The target is a bacterial Ada DNA repair metal-binding domain-containing protein.

Target sequence: MELLRSDGARWNAMVNKRLDGLDPFVIAVRTTGIYCRVGCPARTPHRENIVFMDSAGQAREAGFRACKRCRPDAGDLSPWRSARDR

Starting binder: SRLRNAFRELVRKVLKAENFIDAYDNLIDAVDDLEPSEELKEDFLELIDKQLYQEPEYYDDGGEGFKKMSKKEVREIVRKMREAFDEFLRRLAQ

Predicted complex (target, then binder):
């Protein structure tokens, strides 16, 4: 697996809430059926329940629905930021 | 549908330690229907999140932590959720 798509690198990016040069990705959670963008304020899933995917489209095709807090289906797939931080 | 009904259902899920994911999503939809400012929406949902996700590292099962809590602890969570909801309604009316 290429470093830009490795689970370890994506895990670190998720924890740090920034991409740090990685291509955008989504965080799909098997137990909820929901996918999120990096930085989602509502969910910090167990690592064993996470599937990293390359796009919102990939997650949707796999049967996951978009998180309504971080809306990974809206706009670009940049990390979530609150209205106060903008 | 009505914001109060969505909130009441979420509280019911918390009190019964049932999976709350769909009720939470329905609450967000009900909030969005009222078109609050982004700041008001985020203030409200942050307070709700704090109560729903009591173990900040592991929130993926939609209610698992509540099964481990005493009834007194869960009632306190619900009390804080109701405070947040009342404040949201008050600010929305301004």

All structures and binding outcomes here are computer predictions, not measurements.

Problem. The first mutant carries E42D and D49E in the binder's helix 3, plus E57Y in the following loop. E42 touches target W80, S82 and A83, D49 meets target A42 and R69, and E57 has no stable partner. True or false: mutant and starting binder bind about equally?

Solution. False; the mutant is predicted to bind better and becomes the current lead. D42 gains a salt bridge to target R69, while E49 retains one. Two acids around one arginine plausibly help, though no substitution can be credited individually.

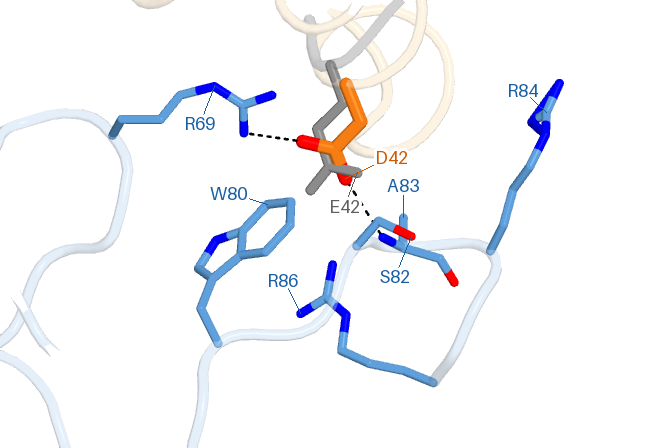
E42D, with the old side chain gray, the new one orange, and target residues including R69, W80, S82 and A83 blue. Only one of the repeated predictions is pictured each time, with dashes for its possible hydrogen bonds; the description keeps to bonds found in a majority of the models.

Problem. Binder loop residue G62 makes no lasting target contact. Which way does G62L shift affinity?

Solution. Neither way; predicted affinity holds, and the lead stays. The leucine grazes target T31 and T32, and its loop neighbors gain contacts there and at target H46, apparently for little net benefit.

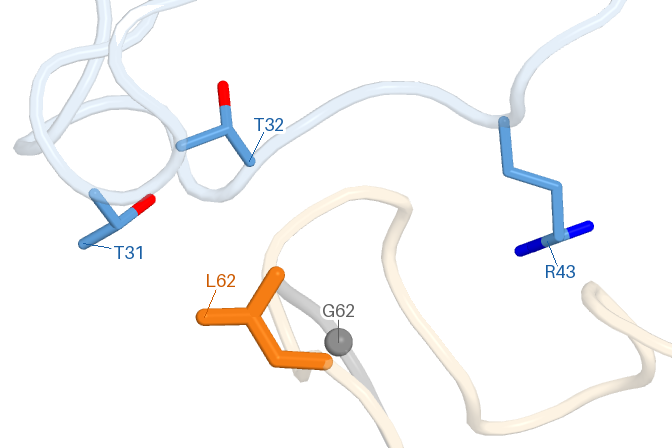
G62L beside target T31, T32 and R43.

Problem. In helix 3, binder E49 lies against target R69 and forms a salt bridge with it. Would we regret ordering E49Y?

Solution. Probably; predicted binding is far worse. Tyrosine reaches target A42 and the R43 backbone, but binder positions 49 and 42 both lose their bridges to R69. A neutral ring seems a poor replacement for that charge pairing.

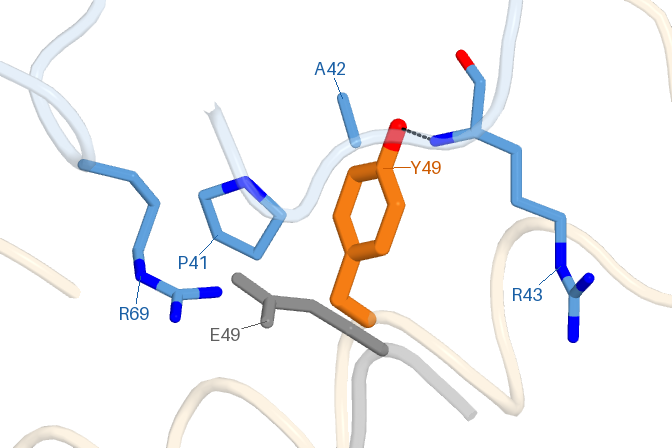
E49Y among target P41, A42, R43 and R69.

Problem. Binder E38 in helix 3 brushes target A83 and R86, and loop residue D60 brushes target H46. Is E38Q with D60E worth synthesizing for tighter binding?

Solution. No, it is expected to bind worse than the current lead. Q38 rests against target A83 and E60 against target H46. These closer contacts do not explain the loss, and either substitution could be responsible.

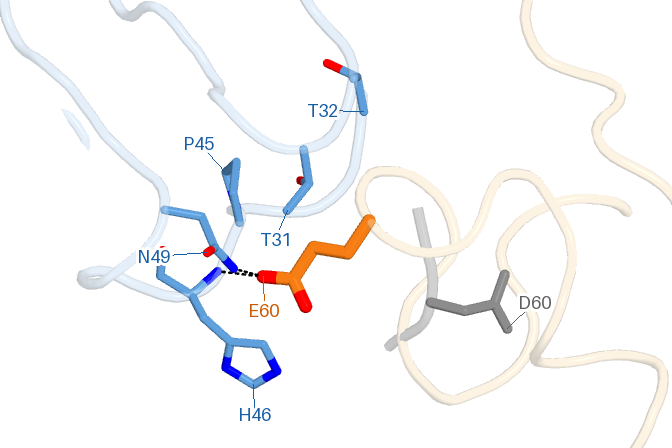
D60E near target T31, P45, H46 and N49, with the old binder laid onto the new pose.

Problem. Binder Y24 in helix 2 lightly touches target R69, while loop residue Y58 skims target R43 and T44. True or false: a mutant with Y24D and Y58W binds about as well as the current lead?

Solution. False; predicted binding is far worse. The mutant cannot be placed reliably on the target, so its contacts are unknown. Aspartate may destabilize the helix, or tryptophan may crowd the loop.

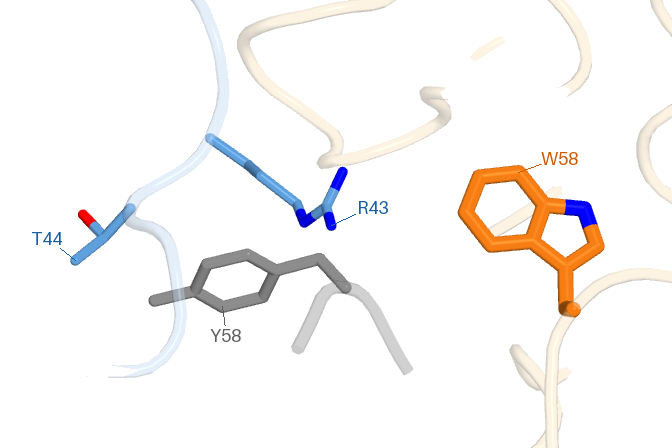
Y58W near target R43 and T44, with the mutant laid onto the earlier design's pose.

Problem. E49D shortens the helix 3 acid paired with target R69, restoring the starting residue. In which direction does affinity move?

Solution. Neither; computed affinity is about level, and the lead keeps E49. D49 still bridges to target R69 and also touches A42, so charge seems to matter more than length. The first mutant's gain therefore probably owes more to E42D, E57Y or both.

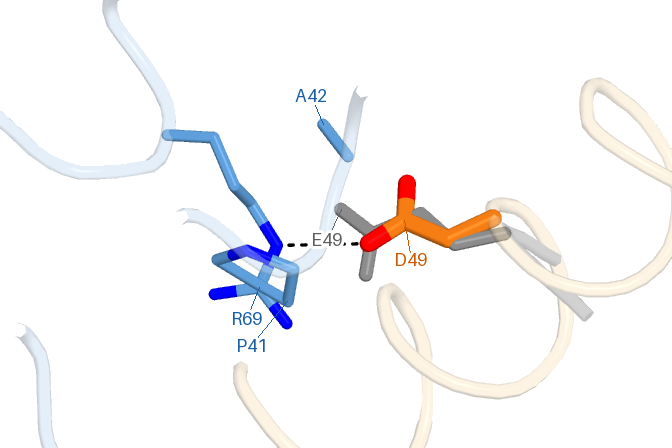
E49D beside target P41, A42 and R69.

Problem. On binder helix 2, Y24 grazes target R69, and D25 bridges to target R65 while touching K68. Loop residue Y59 leans on target H46. Would we regret ordering Y24F, D25G and Y59F together?

Solution. Not really; predicted binding is about unchanged, and the lead stands. F24 has no stable partner, G25 scarcely reaches target K68, and F59 brushes target R43. Binder E49 and D60 gain contacts with target P41 and H46, respectively, perhaps offsetting the lost salt bridge.

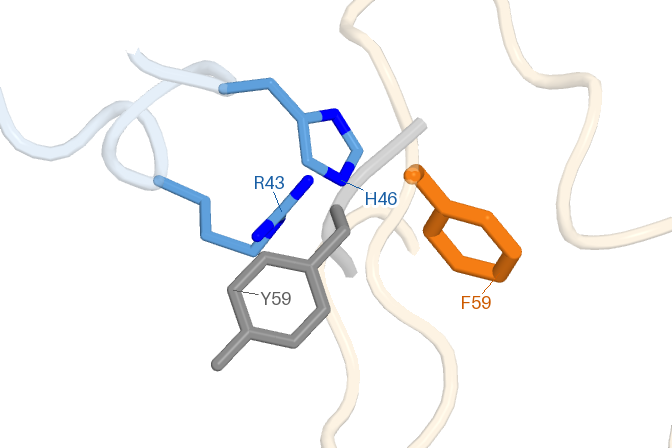
Y59F with target R43 and H46.

Problem. Binder D22 in helix 2 pairs with target R65, and E49 in helix 3 with target R69. If we want tighter binding, is D22E plus E49D worth making?

Solution. Probably not; modelled binding matches the current lead. D49 keeps its bridge, while E22 loses contact. The bridge from position 22 appears dispensable here, possibly because binder D25 also serves target R65.

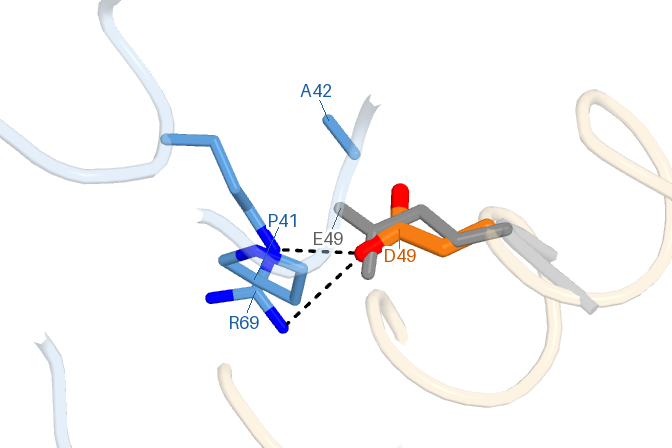
E49D near target P41, A42 and R69.

Problem. Binder D43 in helix 3 forms a salt bridge with target R84, and loop residue Y58 skims target R43 and T44. True or false: D43N with Y58P leaves binding about the same?

Solution. True, as predicted, so neither is adopted. N43 holds target R84 through a hydrogen bond, and P58 sits against target H46. A neutral polar partner may be enough for this arginine.

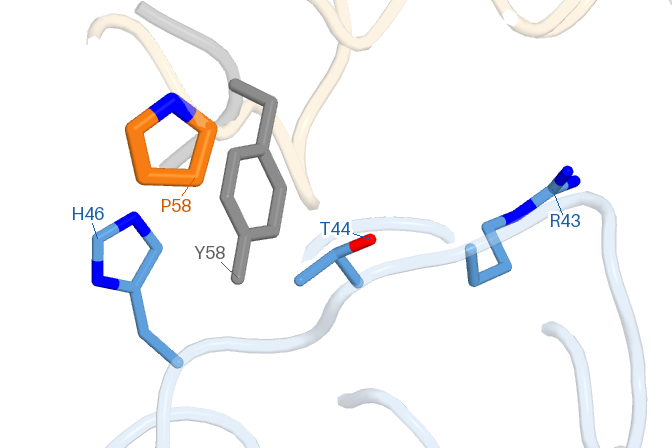
Y58P with target R43, T44 and H46.

Problem. Binder L45 in helix 3 rests against target R69. Which way does L45I push affinity?

Solution. Downward; predicted affinity drops. I45 still touches R69, and binder E49 adds contact with target P41, so no lost partner explains the result. Isoleucine branches nearer the backbone, which may suit the helix or the fit against arginine less well.

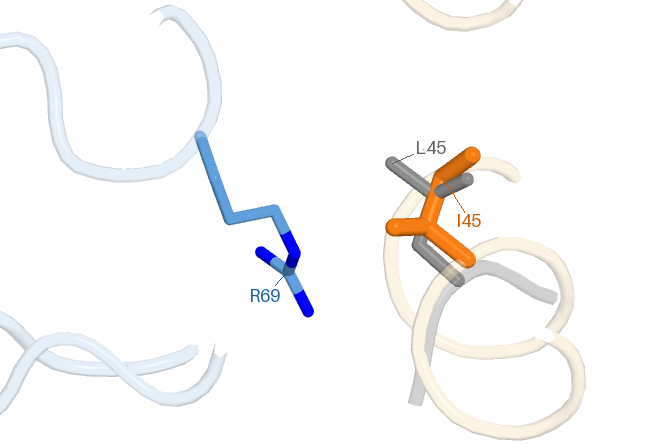
L45I against target R69.

Problem. Binder loop residue D61 only just reaches target T31. Is D61E an order we would regret?

Solution. Not really; computed binding is much the same, and the lead keeps D61. The longer acid settles against T31, but that extra contact apparently adds little.

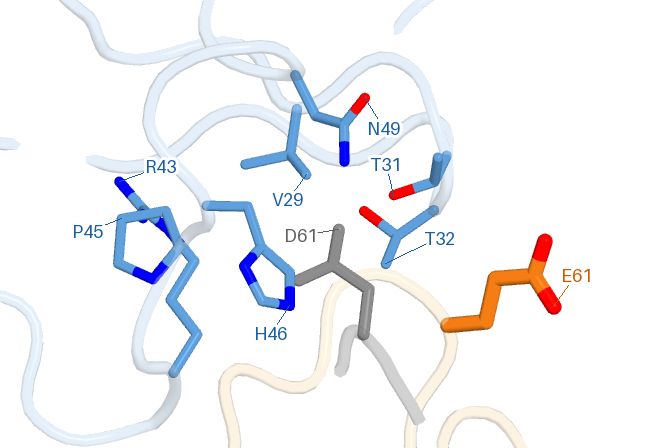
D61E amid target residues including T31, T32 and H46.

Problem. Neither binder F20 in helix 2 nor G62 in the loop consistently touches the target. Is F20Y with G62L worth synthesizing for tighter binding?

Solution. Yes; predicted binding improves, and this becomes the current lead. Y20 has no stable target contact, L62 grazes target T31 and T32, and binder Y59 gains contact with T32. Since G62L alone is neutral, F20Y appears to matter, by itself or with the leucine, perhaps by adjusting the binder's own packing.

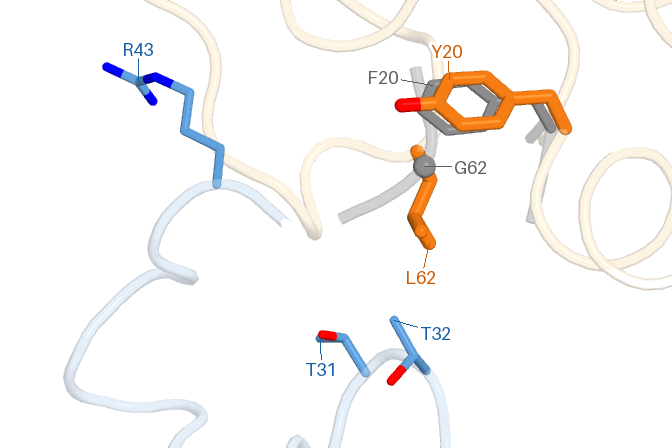
G62L and F20Y, shown with target T31, T32 and R43.

Problem. In the current lead, loop residue Y59 nestles against target T32, A42 and R43. True or false: the Y59W mutant binds about equally?

Solution. False; it is predicted to bind worse. Tryptophan keeps A42 and R43 but loses T32, although binder I21 gains contact with target I34. The larger ring may fit this patch less well.

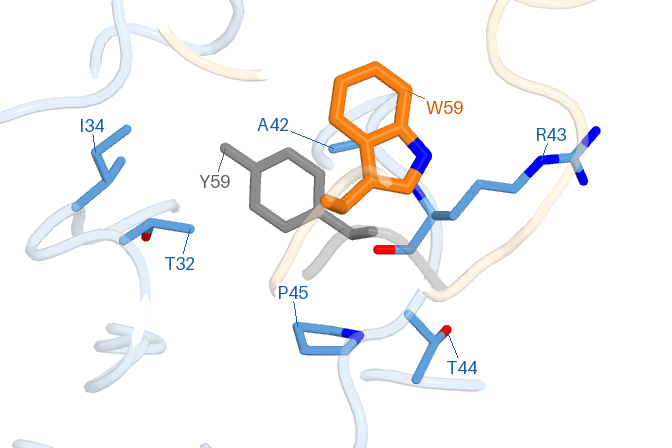
Y59W among target residues including T32, I34, A42 and R43.

Problem. Binder loop residue E55 forms a salt bridge with target R43. Where does E55D send affinity?

Solution. Downward, in the prediction. D55 has no lasting target contact, and binder Y59 loses its packing against target T32, A42 and R43. The charge is the same, so glutamate's reach probably matters, both for the bridge and for positioning the loop.

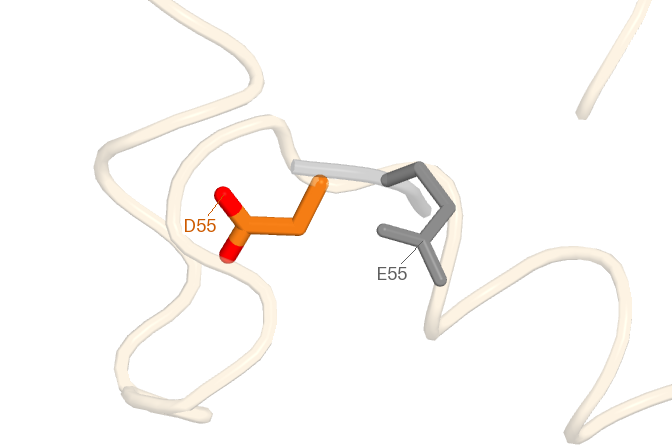
E55D, with the old binder laid onto the new pose and no target residue close enough to draw.

Problem. E55L puts a hydrophobic side chain in place of that same loop partner of target R43. Would we regret this order?

Solution. Probably; modelled binding weakens. L55 hydrogen-bonds to R43 through its backbone, but the salt bridge is gone, and binder Y58, Y59 and D60 each lose contact with part of the target. Together with E55D, this suggests the position needs both charge and length.

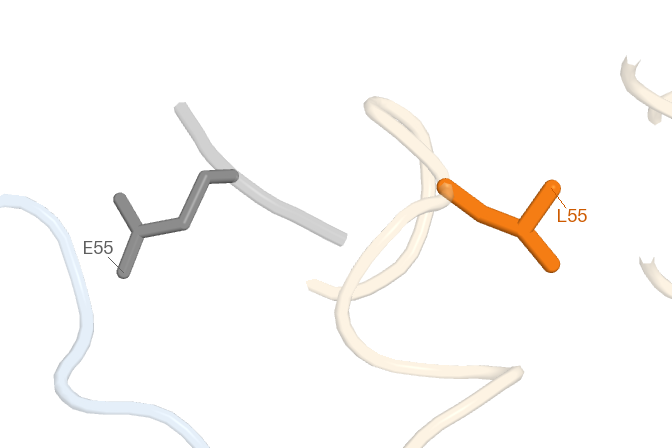
E55L, with the old binder overlaid on the new pose and no target residue within drawing range.

Problem. Binder D43 in helix 3 bridges to target R84. In the loop, Y57's backbone hydrogen-bonds to target R43, and Y59 lies against target T32, A42 and R43. Is combining D43Y, Y57E and Y59Q worthwhile for tighter binding?

Solution. No; binding is predicted to weaken. Y43 loses target R84, E57 touches target H46, and Q59 hydrogen-bonds to the target's T44 backbone, while other contacts rearrange. Losing a salt bridge and aromatic packing could both hurt, but their effects cannot be separated.

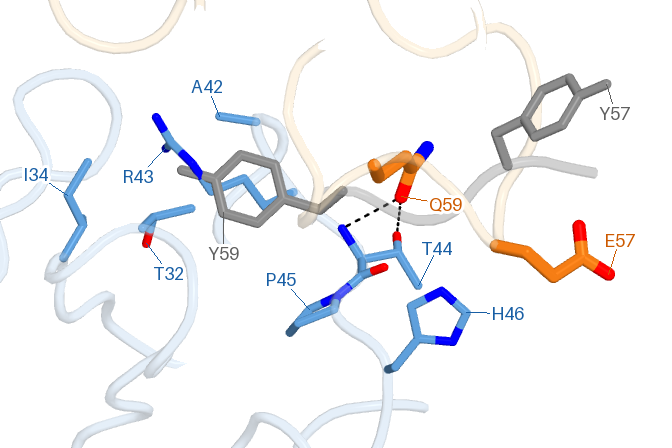
Y59Q and Y57E near target residues including T32, R43, T44 and H46.

Problem. Binder G65 in helix 4 has no regular target partner. True or false: the G65P mutant and the current lead bind about equally?

Solution. False; predicted binding is better, making this the current lead. P65 has no stable target contact either, but binder I21, E55 and D61 gain packing against target I34, R43 and H46, respectively. Proline restricts the backbone and may steady the preceding loop.

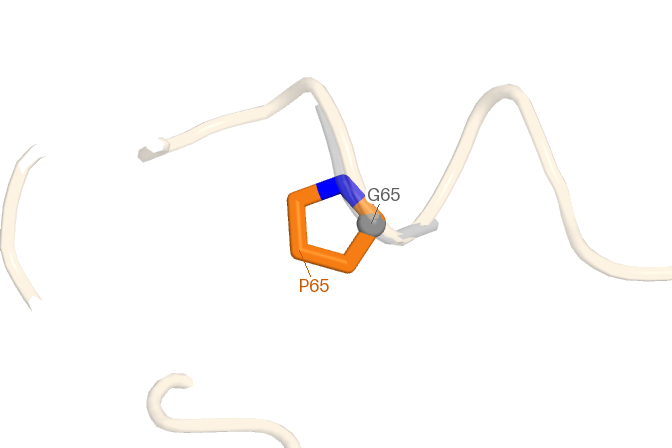
G65P, with no target residue near enough to draw.

Problem. Binder D25 in helix 2 bridges to target R65 and touches K68, while E49 in helix 3 pairs with target R69. Which way do D25M and E49D together move affinity?

Solution. Sharply downward, by prediction. M25 lies against target I34, C67 and K68 without the R65 bridge. D49 keeps its bridge, but binder E55 loses target R43. E49D and a mutant containing D25G are both tolerated in an earlier lead, so methionine's bulk may be shifting the interface, though this pair does not isolate it.

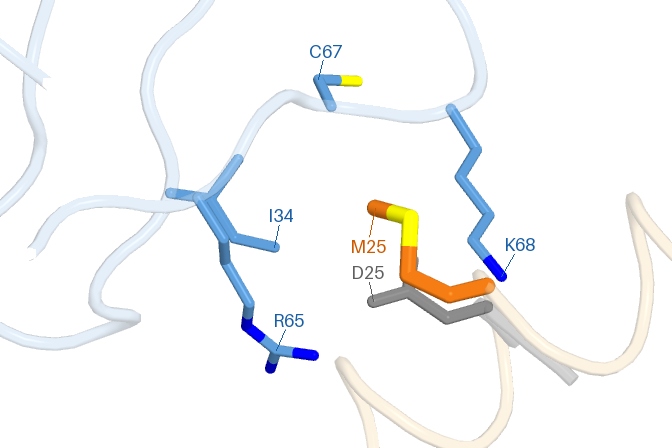
D25M beside target I34, R65, C67 and K68.

The best design carries F20Y, E42D, D49E, E57Y, G62L and G65P. Its interface is modelled with confidence, and it is predicted to bind far better than the starting binder.

Final sequence: SRLRNAFRELVRKVLKAENYIDAYDNLIDAVDDLEPSEELKDDFLELIEKQLYQEPYYYDDLGEPFKKMSKKEVREIVRKMREAFDEFLRRLAQ

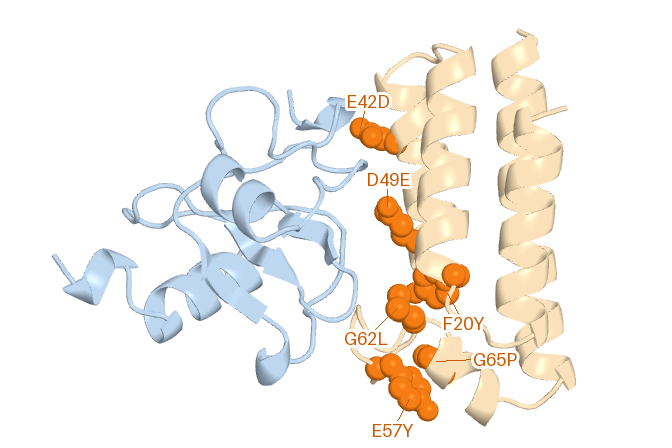
The whole final complex, with the target pale blue, the binder pale orange and side chains that differ from the start as orange spheres.

The predictions favor an acidic binder face against this target's arginines and lysine. On helix 3, they favor surrounding target R69 with D42, leucine at 45 and either acid at 49, while D43, or possibly asparagine there, meets target R84. On helix 2, D22 and D25 pair with target R65, I28 and D29 meet target K68, and D32 pairs with target R71. Either R65 bridge can be lost in some mutants without predicted cost, and positions 28, 29 and 32 are untested.

In the binder's loop, the predictions favor glutamate at 55 to reach target R43, and tyrosine at 59 against target T32, A42 and R43, with D60 hydrogen-bonding to target T31, H46 and N49. Away from direct contact, they favor binder P65, and Y20 in the company of L62. They disfavor tyrosine at 49, isoleucine at 45, a shorter or uncharged residue at 55 and tryptophan at 59. Y24D, Y58W and D25M also warrant caution, although their large predicted losses appear only in combinations.